# Side-chain changes in a nanobody against a DUF4180 domain-containing protein

The target is a DUF4180 domain-containing protein from Actinomycetes, possibly represented here by a single domain. The site is a largely helical surface with adjoining loops, mixing small, hydrophobic and charged residues.

Target sequence: MADVLEERAGVPVLVCDPAGPPVATTEQALDLIGGAAWGGAQVVALPAERLDPSFFALGTRFAGDVMQKFVNYRLRLVVVGDISAHLAASGALRALVAESNRHEHIWFVPDLAALDARLAA

Starting binder, a 119-residue nanobody (VHH): QVKLQESGGGLVQPGESLTLSCAVSVRLFTSYTVGWYRQAPGKQREMVASISSRGSTTYLDSVKGRFTVSRDNTKNTVKLQMNSLKPEDTAIYYCNAYRKVPYDYDEYWGQGTQVTVSS

Modelled complex:
């Protein structure tokens, strides 16, 4: 399976395959960003299971590093999927997710239907 | 240097009460949200109670009405009053503190204190 560039609610979205390679390092995140930008995406919809668990452990700073790269390259990141186990384990993560969802650059949504609804709003 | 130190754990019988205390050695304590988490053997850590910098509280459903979290901003402490304890409350209880920083959150954990409610 492969990541697929799709138009969703009028927006070019790279819909990443859950079975694709992990994103566990800044270099892997930059590889994803580079491919998305070159393909013309404005949004990367990345399944939560592609992200290394360190993304959800905020003491590692990996989430902050990845998010900053997306902002710097003017790409929006949407993490798609059920992260309830991570949210139950970390108040800091719950706060980050709530704040991110109030803004435009980084979103956490349960599924692609929720992404579509937010993009149309 | 940030340090969270829990105290007040122990062995109790069902129906008894315990008070856990967390001393939070941090500058700008009033900017932190402080919470209590617990982890029983073989289970994932879960939030039990949380108190925001503004004093707003949140509780795990199974402890509502039995547990009360409070903070003392003059002593940099957060307490968890645990009433009507049940065997299923047996766990290691951790203090957690976090605050927003640019593009991230500072988050700190204590070492944990054991609470055992005899079955």
């Amino acid at each position: 399976m492969a990541d697929v560039l799709e138009e969703r609610a009028g927006v070019p979205v790279l819909v990443c395959d859950p079975a694709g390679p992990p994103v566990a390092t800044t270099e892997q995140a930059l590889d994803l960003i580079g491919g998305a930008a070159w393909g013309g995406a404005q949004v990367v919809a990345l399944p939560a299971e592609r992200l290394d668990p360190s993304f959800f452990a905020l003491g590692t700073r990996f989430a902050g590093d990845v998010m900053q790269k997306f902002v710097n390259y003017r790409l929006r990141l949407v993490v798609v999927g059920d992260i309830s186990a991570h949210l139950a384990a970390s108040g800091a993560l719950r706060a980050l997710v709530a704040e991110s969802n109030r803004h435009e650059h980084i979103w956490f949504v349960p599924d692609l239907a929720a992404l579509d609804a937010r993009l149309a709003a | 240097q940030v340090k969270l130190q829990e105290s007040g754990g122990g062995l109790v019988q069902p129906g008894e009460s315990l008070t856990l205390s967390c001393a939070v050695s941090v500058r700008l304590f009033t900017s932190y949200t402080v919470g209590w988490y617990r982890q029983a053997p073989g289970k994932q850590r879960e939030m039990v109670a949380s108190i925001s910098s503004r004093g707003s509280t949140t509780y795990l459903d199974s402890v509502k009405g039995r547990f009360t979290v409070s903070r003392d901003n003059t002593k940099n402490t957060v307490k968890l009053q645990m009433n009507s304890l049940k065997p299923e409350d047996t766990a290691i209880y951790y203090c957690n503190a976090y605050r927003k920083v640019p593009y991230d959150y500072d988050e700190y954990w204590g070492q944990g204190t054991q609470v055992t409610v005899s079955s």

Every structure and effect described here comes from computational prediction, not measurement. Numbering is sequential along each chain and follows no antibody scheme. Each candidate makes one or two changes to the running best, which is initially the starting binder.

## Tyr98Arg and Asp104Asn

The binder bearing Tyr98Arg and Asp104Asn is predicted to engage the target less tightly than the running best does. Both changes make CDR3, the third binding loop, more positive. Neither this candidate nor the starting binder is placed reliably on the target, so contacts cannot explain the result.

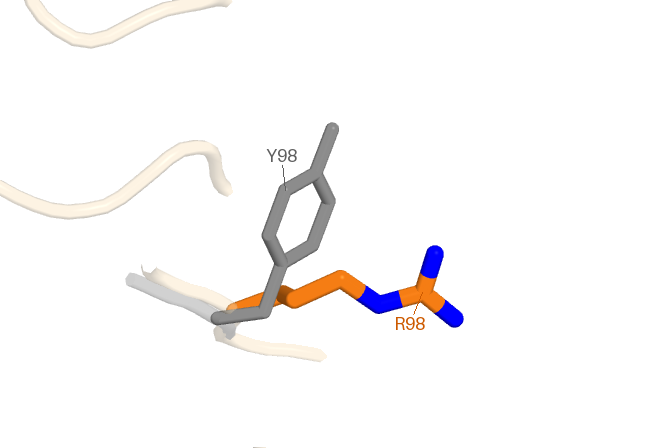
Tyr98Arg, with the old binder laid onto the new pose; old side chains are gray, new ones orange and target residues blue, though none is close enough to appear here. In every panel, a dashed line is a polar contact in that particular model; some don't hold up in repeat predictions, and the text doesn't count them.

## Lys100Asn and Asp106Ala

One would expect the variant with Lys100Asn and Asp106Ala to bind more weakly than the running best. CDR3 loses a positive and a negative charge, but without a dependable pose neither loss can be tied to a contact.

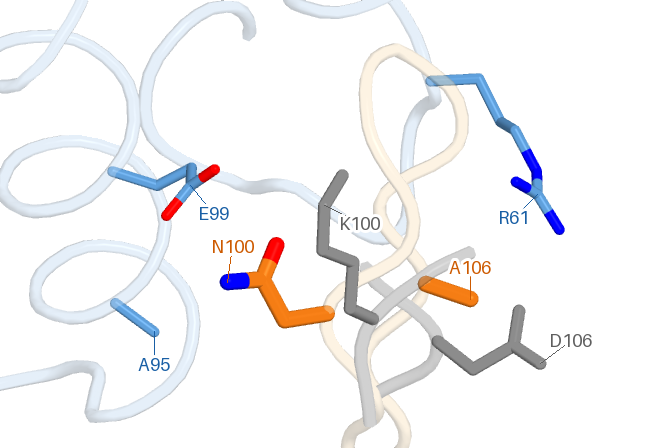
Lys100Asn and Asp106Ala, with target Arg61, Ala95 and Glu99.

## Tyr105Glu

Tyr105Glu likely disfavors complex formation. A carboxylate replaces an aromatic ring in CDR3, perhaps removing useful packing surface, although the binding geometry remains uncertain.

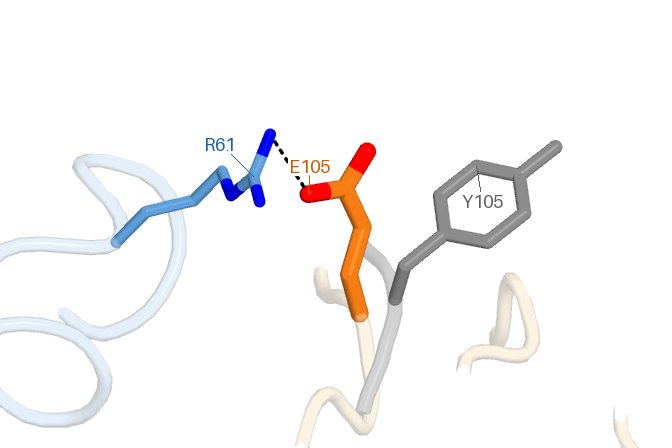
Tyr105Glu and target Arg61, with the old binder laid onto the new pose.

## Tyr103Ser and Tyr105Val

With Tyr103Ser and Tyr105Val, the binder is predicted to hold the target less tightly than the running best does. Two CDR3 rings give way to small side chains. Their effects cannot be separated, and no reliable contacts are available to interpret them.

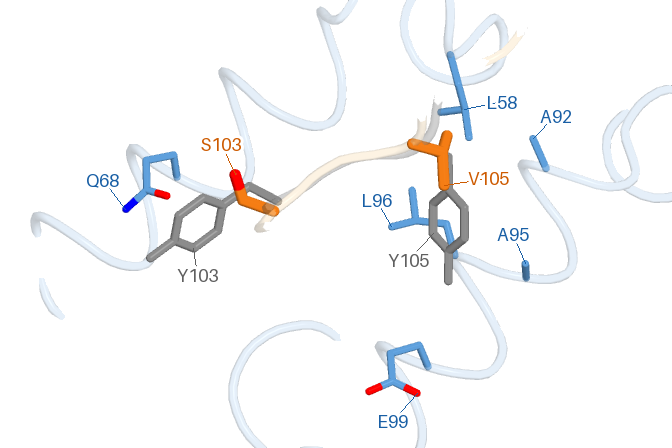
Tyr103Ser and Tyr105Val, with target residues including Leu58, Gln68 and Leu96.

## Lys100His

The Lys100His variant is expected to bind more weakly than the running best. Histidine is shorter than lysine and mostly neutral, so reach or charge may matter at this CDR3 position, but the pose is still unresolved.

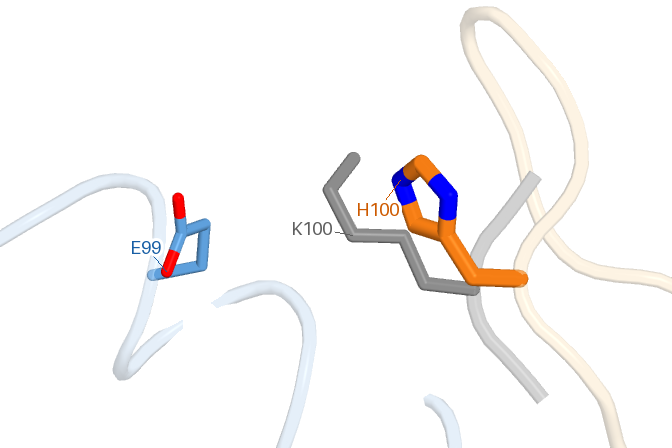
Lys100His, with target Glu99.

## Tyr32Leu and Val34Ala

Together, Tyr32Leu and Val34Ala likely favor complex formation, and this candidate becomes the running best. The binder now adopts a defined pose, yet neither CDR1 residue touches the target consistently. One or both smaller side chains may act indirectly, perhaps by altering how CDR3 sits against the nanobody.

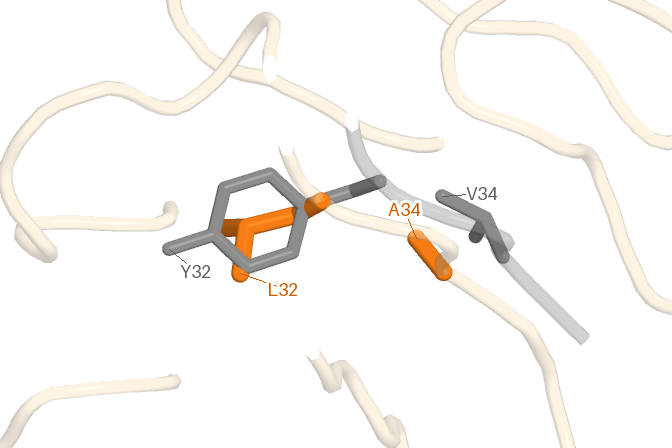
Tyr32Leu and Val34Ala, with no target residue near enough to draw.

## Tyr98Ile and Asp104Leu

The binder bearing Tyr98Ile and Asp104Leu is modelled as engaging far less tightly than the running best. Beforehand, binder Tyr98 lies against target Gly91 and Ala92, while binder Asp104 touches target Arg61 and Gly64 and hydrogen-bonds to the latter's backbone. The aliphatic replacements offer neither a ring nor a polar group, and the pose becomes uncertain.

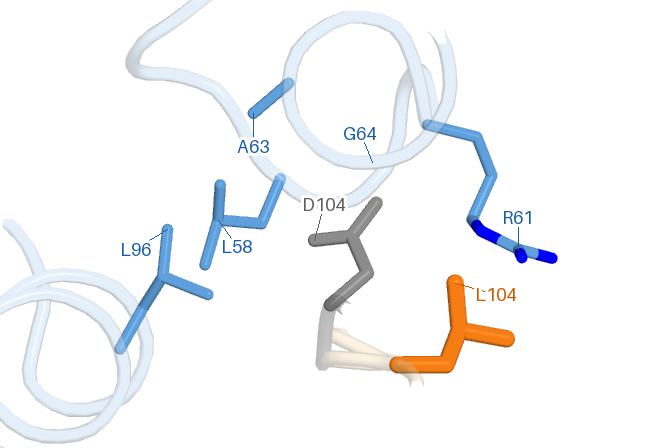
Asp104Leu laid onto the earlier pose, with target residues including Arg61 and Gly64.

## Tyr105Leu

One would expect the Tyr105Leu variant to bind far more weakly than the running best. The tyrosine covers a hydrophobic patch formed by target Leu58, Ala95 and Leu96, whereas the leucine variant finds no settled position. Hydrophobicity alone appears insufficient without a broad ring.

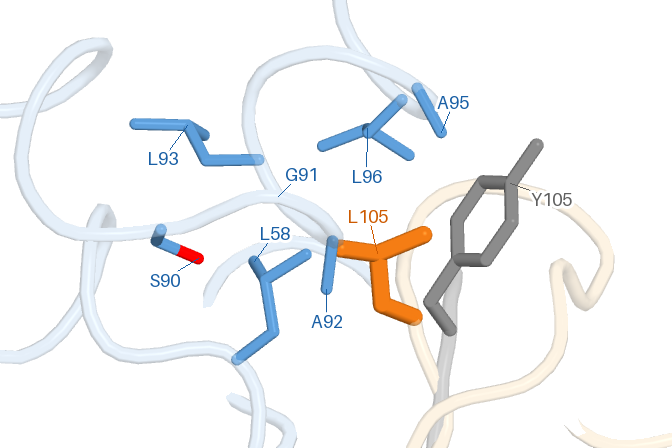
Tyr105Leu laid onto the earlier pose, with target residues including Leu58, Ala95 and Leu96.

## Tyr98Ser

Tyr98Ser likely disfavors complex formation strongly. Target Gly91 and Ala92 are small enough to let a flat ring lie close to the helix backbone. Serine keeps a hydroxyl but probably cannot cover this surface, and the binder no longer docks reliably.

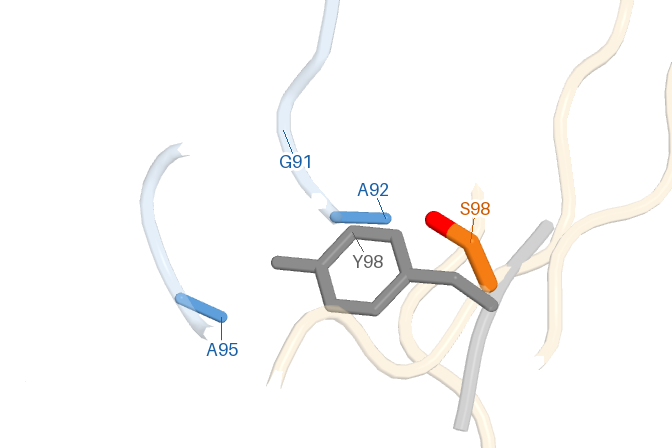
Tyr98Ser laid onto the earlier pose, with target Gly91, Ala92 and Ala95.

## Glu107Tyr

The binder bearing Glu107Tyr is predicted to engage far less tightly than the running best. This CDR3 glutamate hydrogen-bonds to target Ser90 and rests against Ala92. Tyrosine leaves the pose undefined, possibly through added bulk or lost charge.

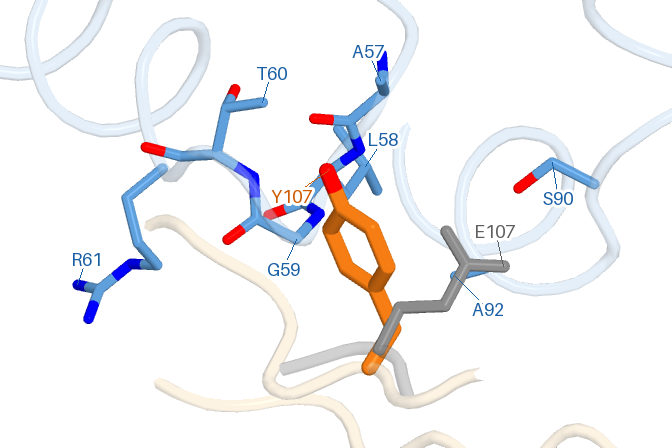
Glu107Tyr laid onto the earlier pose, with target residues including Leu58, Ser90 and Ala92.

## Glu107Asp

One would expect the Glu107Asp variant to bind far more tightly than the running best, and the change is carried forward. Aspartate keeps the charge and the contact with target Ala92, and gains one with Leu58. Two hydrogen bonds disappear, from this position to target Ser90 and from binder Asp104 to the target Gly64 backbone. The shorter side chain may allow a closer fit that outweighs both.

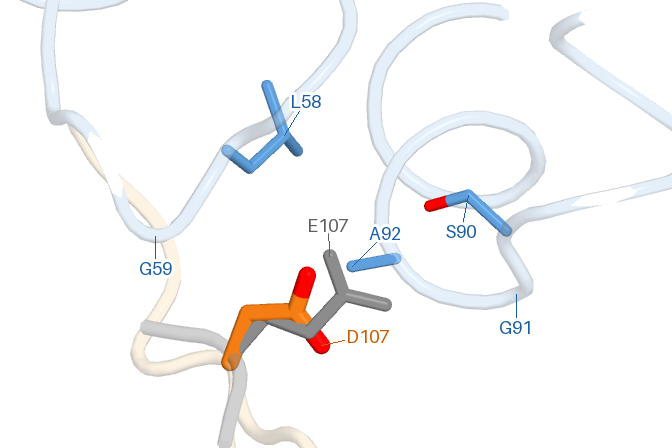
Glu107Asp, with target residues including Leu58, Ser90 and Ala92.

## Tyr103Phe

Tyr103Phe likely leaves complex formation about unchanged and is not retained. The tyrosine only grazes target Gly64, whereas phenylalanine, lacking the hydroxyl, settles against target Gln68 and Val71. The added contact brings no evident benefit.

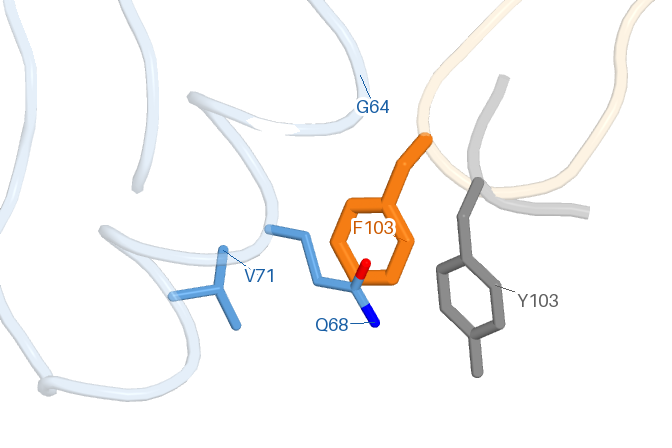
Tyr103Phe, with target Gly64, Gln68 and Val71.

## Tyr105Leu in the Asp107 binder

With Tyr105Leu, the Asp107 binder is predicted to engage far less tightly than the running best. The tyrosine now hydrogen-bonds to target Glu99 besides covering Leu58, Ala95 and Leu96. Leucine again yields no dependable pose, consistent with a need for a larger, aromatic side chain.

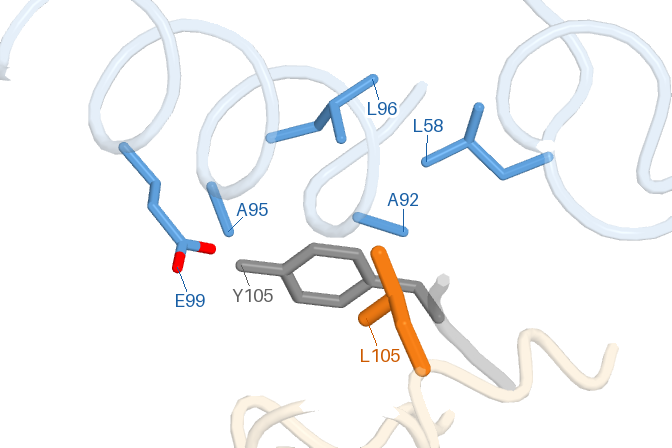
Tyr105Leu laid onto the earlier pose, with target residues including Leu58, Leu96 and Glu99.

## Tyr98Asp

The Tyr98Asp variant is expected to bind much more weakly than the running best. The tyrosine spans target Gly91, Ala92 and Ala95 and hydrogen-bonds to the Gly91 backbone. A short, charged side chain probably suits this nonpolar surface poorly, and the binder's placement becomes unclear.

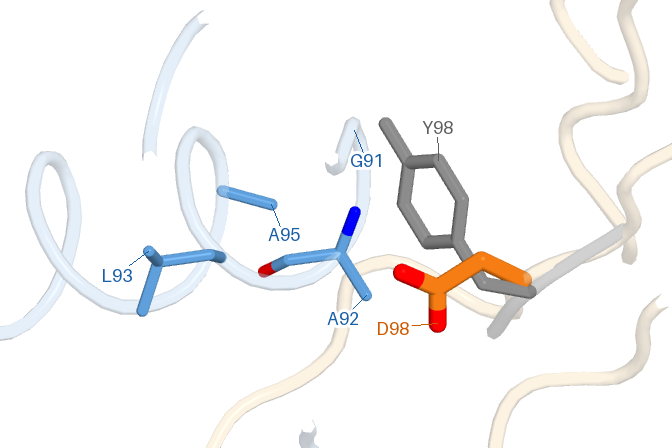
Tyr98Asp laid onto the earlier pose, with target Gly91, Ala92, Leu93 and Ala95.

## Tyr98Asp and Lys100Arg

Combining Tyr98Asp with Lys100Arg likely disfavors complex formation strongly. In the running best, Lys100 forms a salt bridge with target Glu99. Arginine preserves the charge, but the candidate has no trustworthy pose. Because Tyr98Asp is already damaging alone, the result says little about arginine.

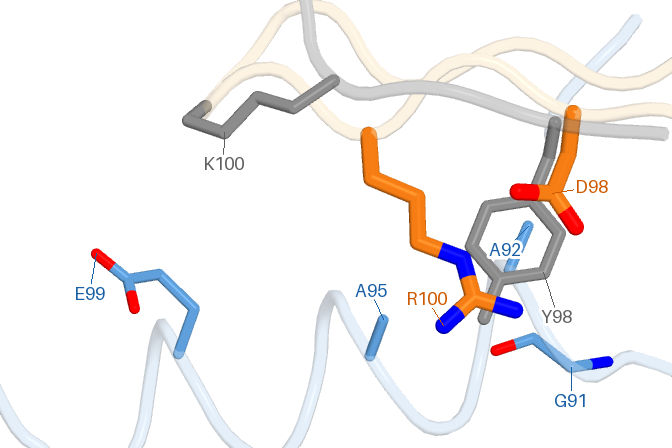
Tyr98Asp and Lys100Arg, with target Gly91, Ala92, Ala95 and Glu99.

## Tyr105Trp

The binder bearing Tyr105Trp is predicted to engage far more tightly than the running best, which it replaces. Tryptophan retains the contacts with target Leu58, Ala95 and Leu96. The hydrogen bond to target Glu99 is lost, while the residue's backbone gains one to target Arg61. The larger indole ring plausibly covers the hydrophobic patch more fully.

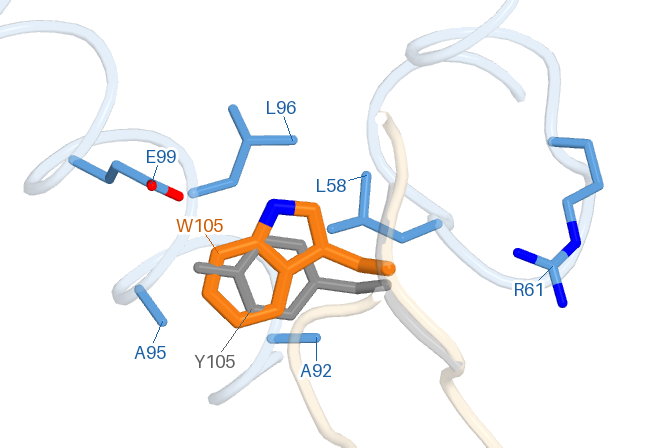
Tyr105Trp, with target residues including Leu58, Arg61, Ala95 and Leu96.

## Asp104Trp and Trp105Phe

One would expect the variant with Asp104Trp and Trp105Phe to bind more weakly than the running best. Binder position 104 trades a salt bridge with target Arg61 for packing against Leu58, Arg61, Ala63, Gly64, Met67 and Leu96, plus a hydrogen bond to the Leu58 backbone. Binder Phe105 stays on the hydrophobic patch but lacks the backbone bond to target Arg61.

Elsewhere, binder Asp106 loses its salt bridge with target Arg61, and binder Asp107 parts from target Leu58. The lost polar interactions may outweigh the new packing, though neither change can be blamed alone.

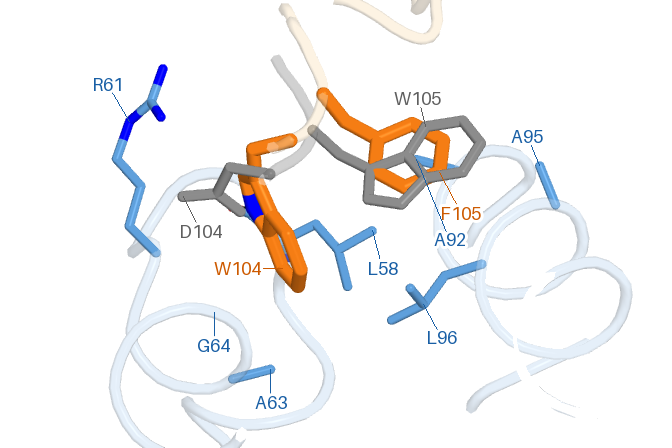
Asp104Trp and Trp105Phe, with target residues including Leu58, Arg61, Gly64 and Leu96.

## Asp106Ser

Asp106Ser likely disfavors complex formation strongly. Neutral serine cannot replace the aspartate's salt bridge with target Arg61, and the binder loses its defined pose. Binder Asp104 apparently cannot compensate on its own.

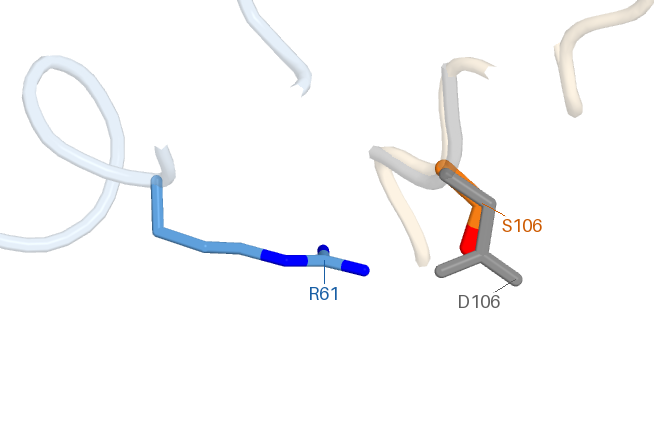
Asp106Ser laid onto the earlier pose, with target Arg61.

## The design with Tyr32Leu, Val34Ala, Tyr105Trp and Glu107Asp

The overall best design carries Tyr32Leu, Val34Ala, Tyr105Trp and Glu107Asp. It is predicted to bind far more tightly than the starting binder, and its interface is modelled with confidence.

Final sequence: QVKLQESGGGLVQPGESLTLSCAVSVRLFTSLTAGWYRQAPGKQREMVASISSRGSTTYLDSVKGRFTVSRDNTKNTVKLQMNSLKPEDTAIYYCNAYRKVPYDWDDYWGQGTQVTVSS

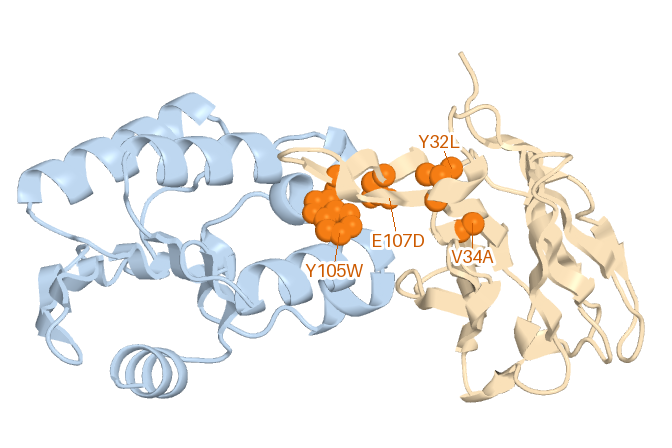
The final complex, with the target pale blue, the binder pale orange and side chains that differ from the start as orange spheres.

## What the target wants from a binder

The predictions favor a CDR3 that combines aromatic packing with short acidic side chains. A large ring at binder position 105, preferably tryptophan, covers target Leu58, Ala95 and Leu96, while tyrosine at 98 lies over target Gly91, Ala92 and Ala95. Aspartates at 104 and 106 pair with target Arg61, aspartate at 107 fits against target Leu58 and Ala92, and lysine at 100 rests against target Glu99.

The framework adds contacts that no candidate tests. Binder Tyr37 touches target Ala89 and hydrogen-bonds to Arg94 and the Gly91 backbone, and binder Arg45 hydrogen-bonds to the target Ala89 backbone. In CDR1, Leu32 and Ala34 are favored as a pair, apparently indirectly, while CDR3 position 103 accepts tyrosine or phenylalanine.

The predictions argue against non-aromatic residues at binder positions 98 and 105, histidine at 100, a bulky ring at 107, and giving up the salt bridges to target Arg61, even in exchange for more packing.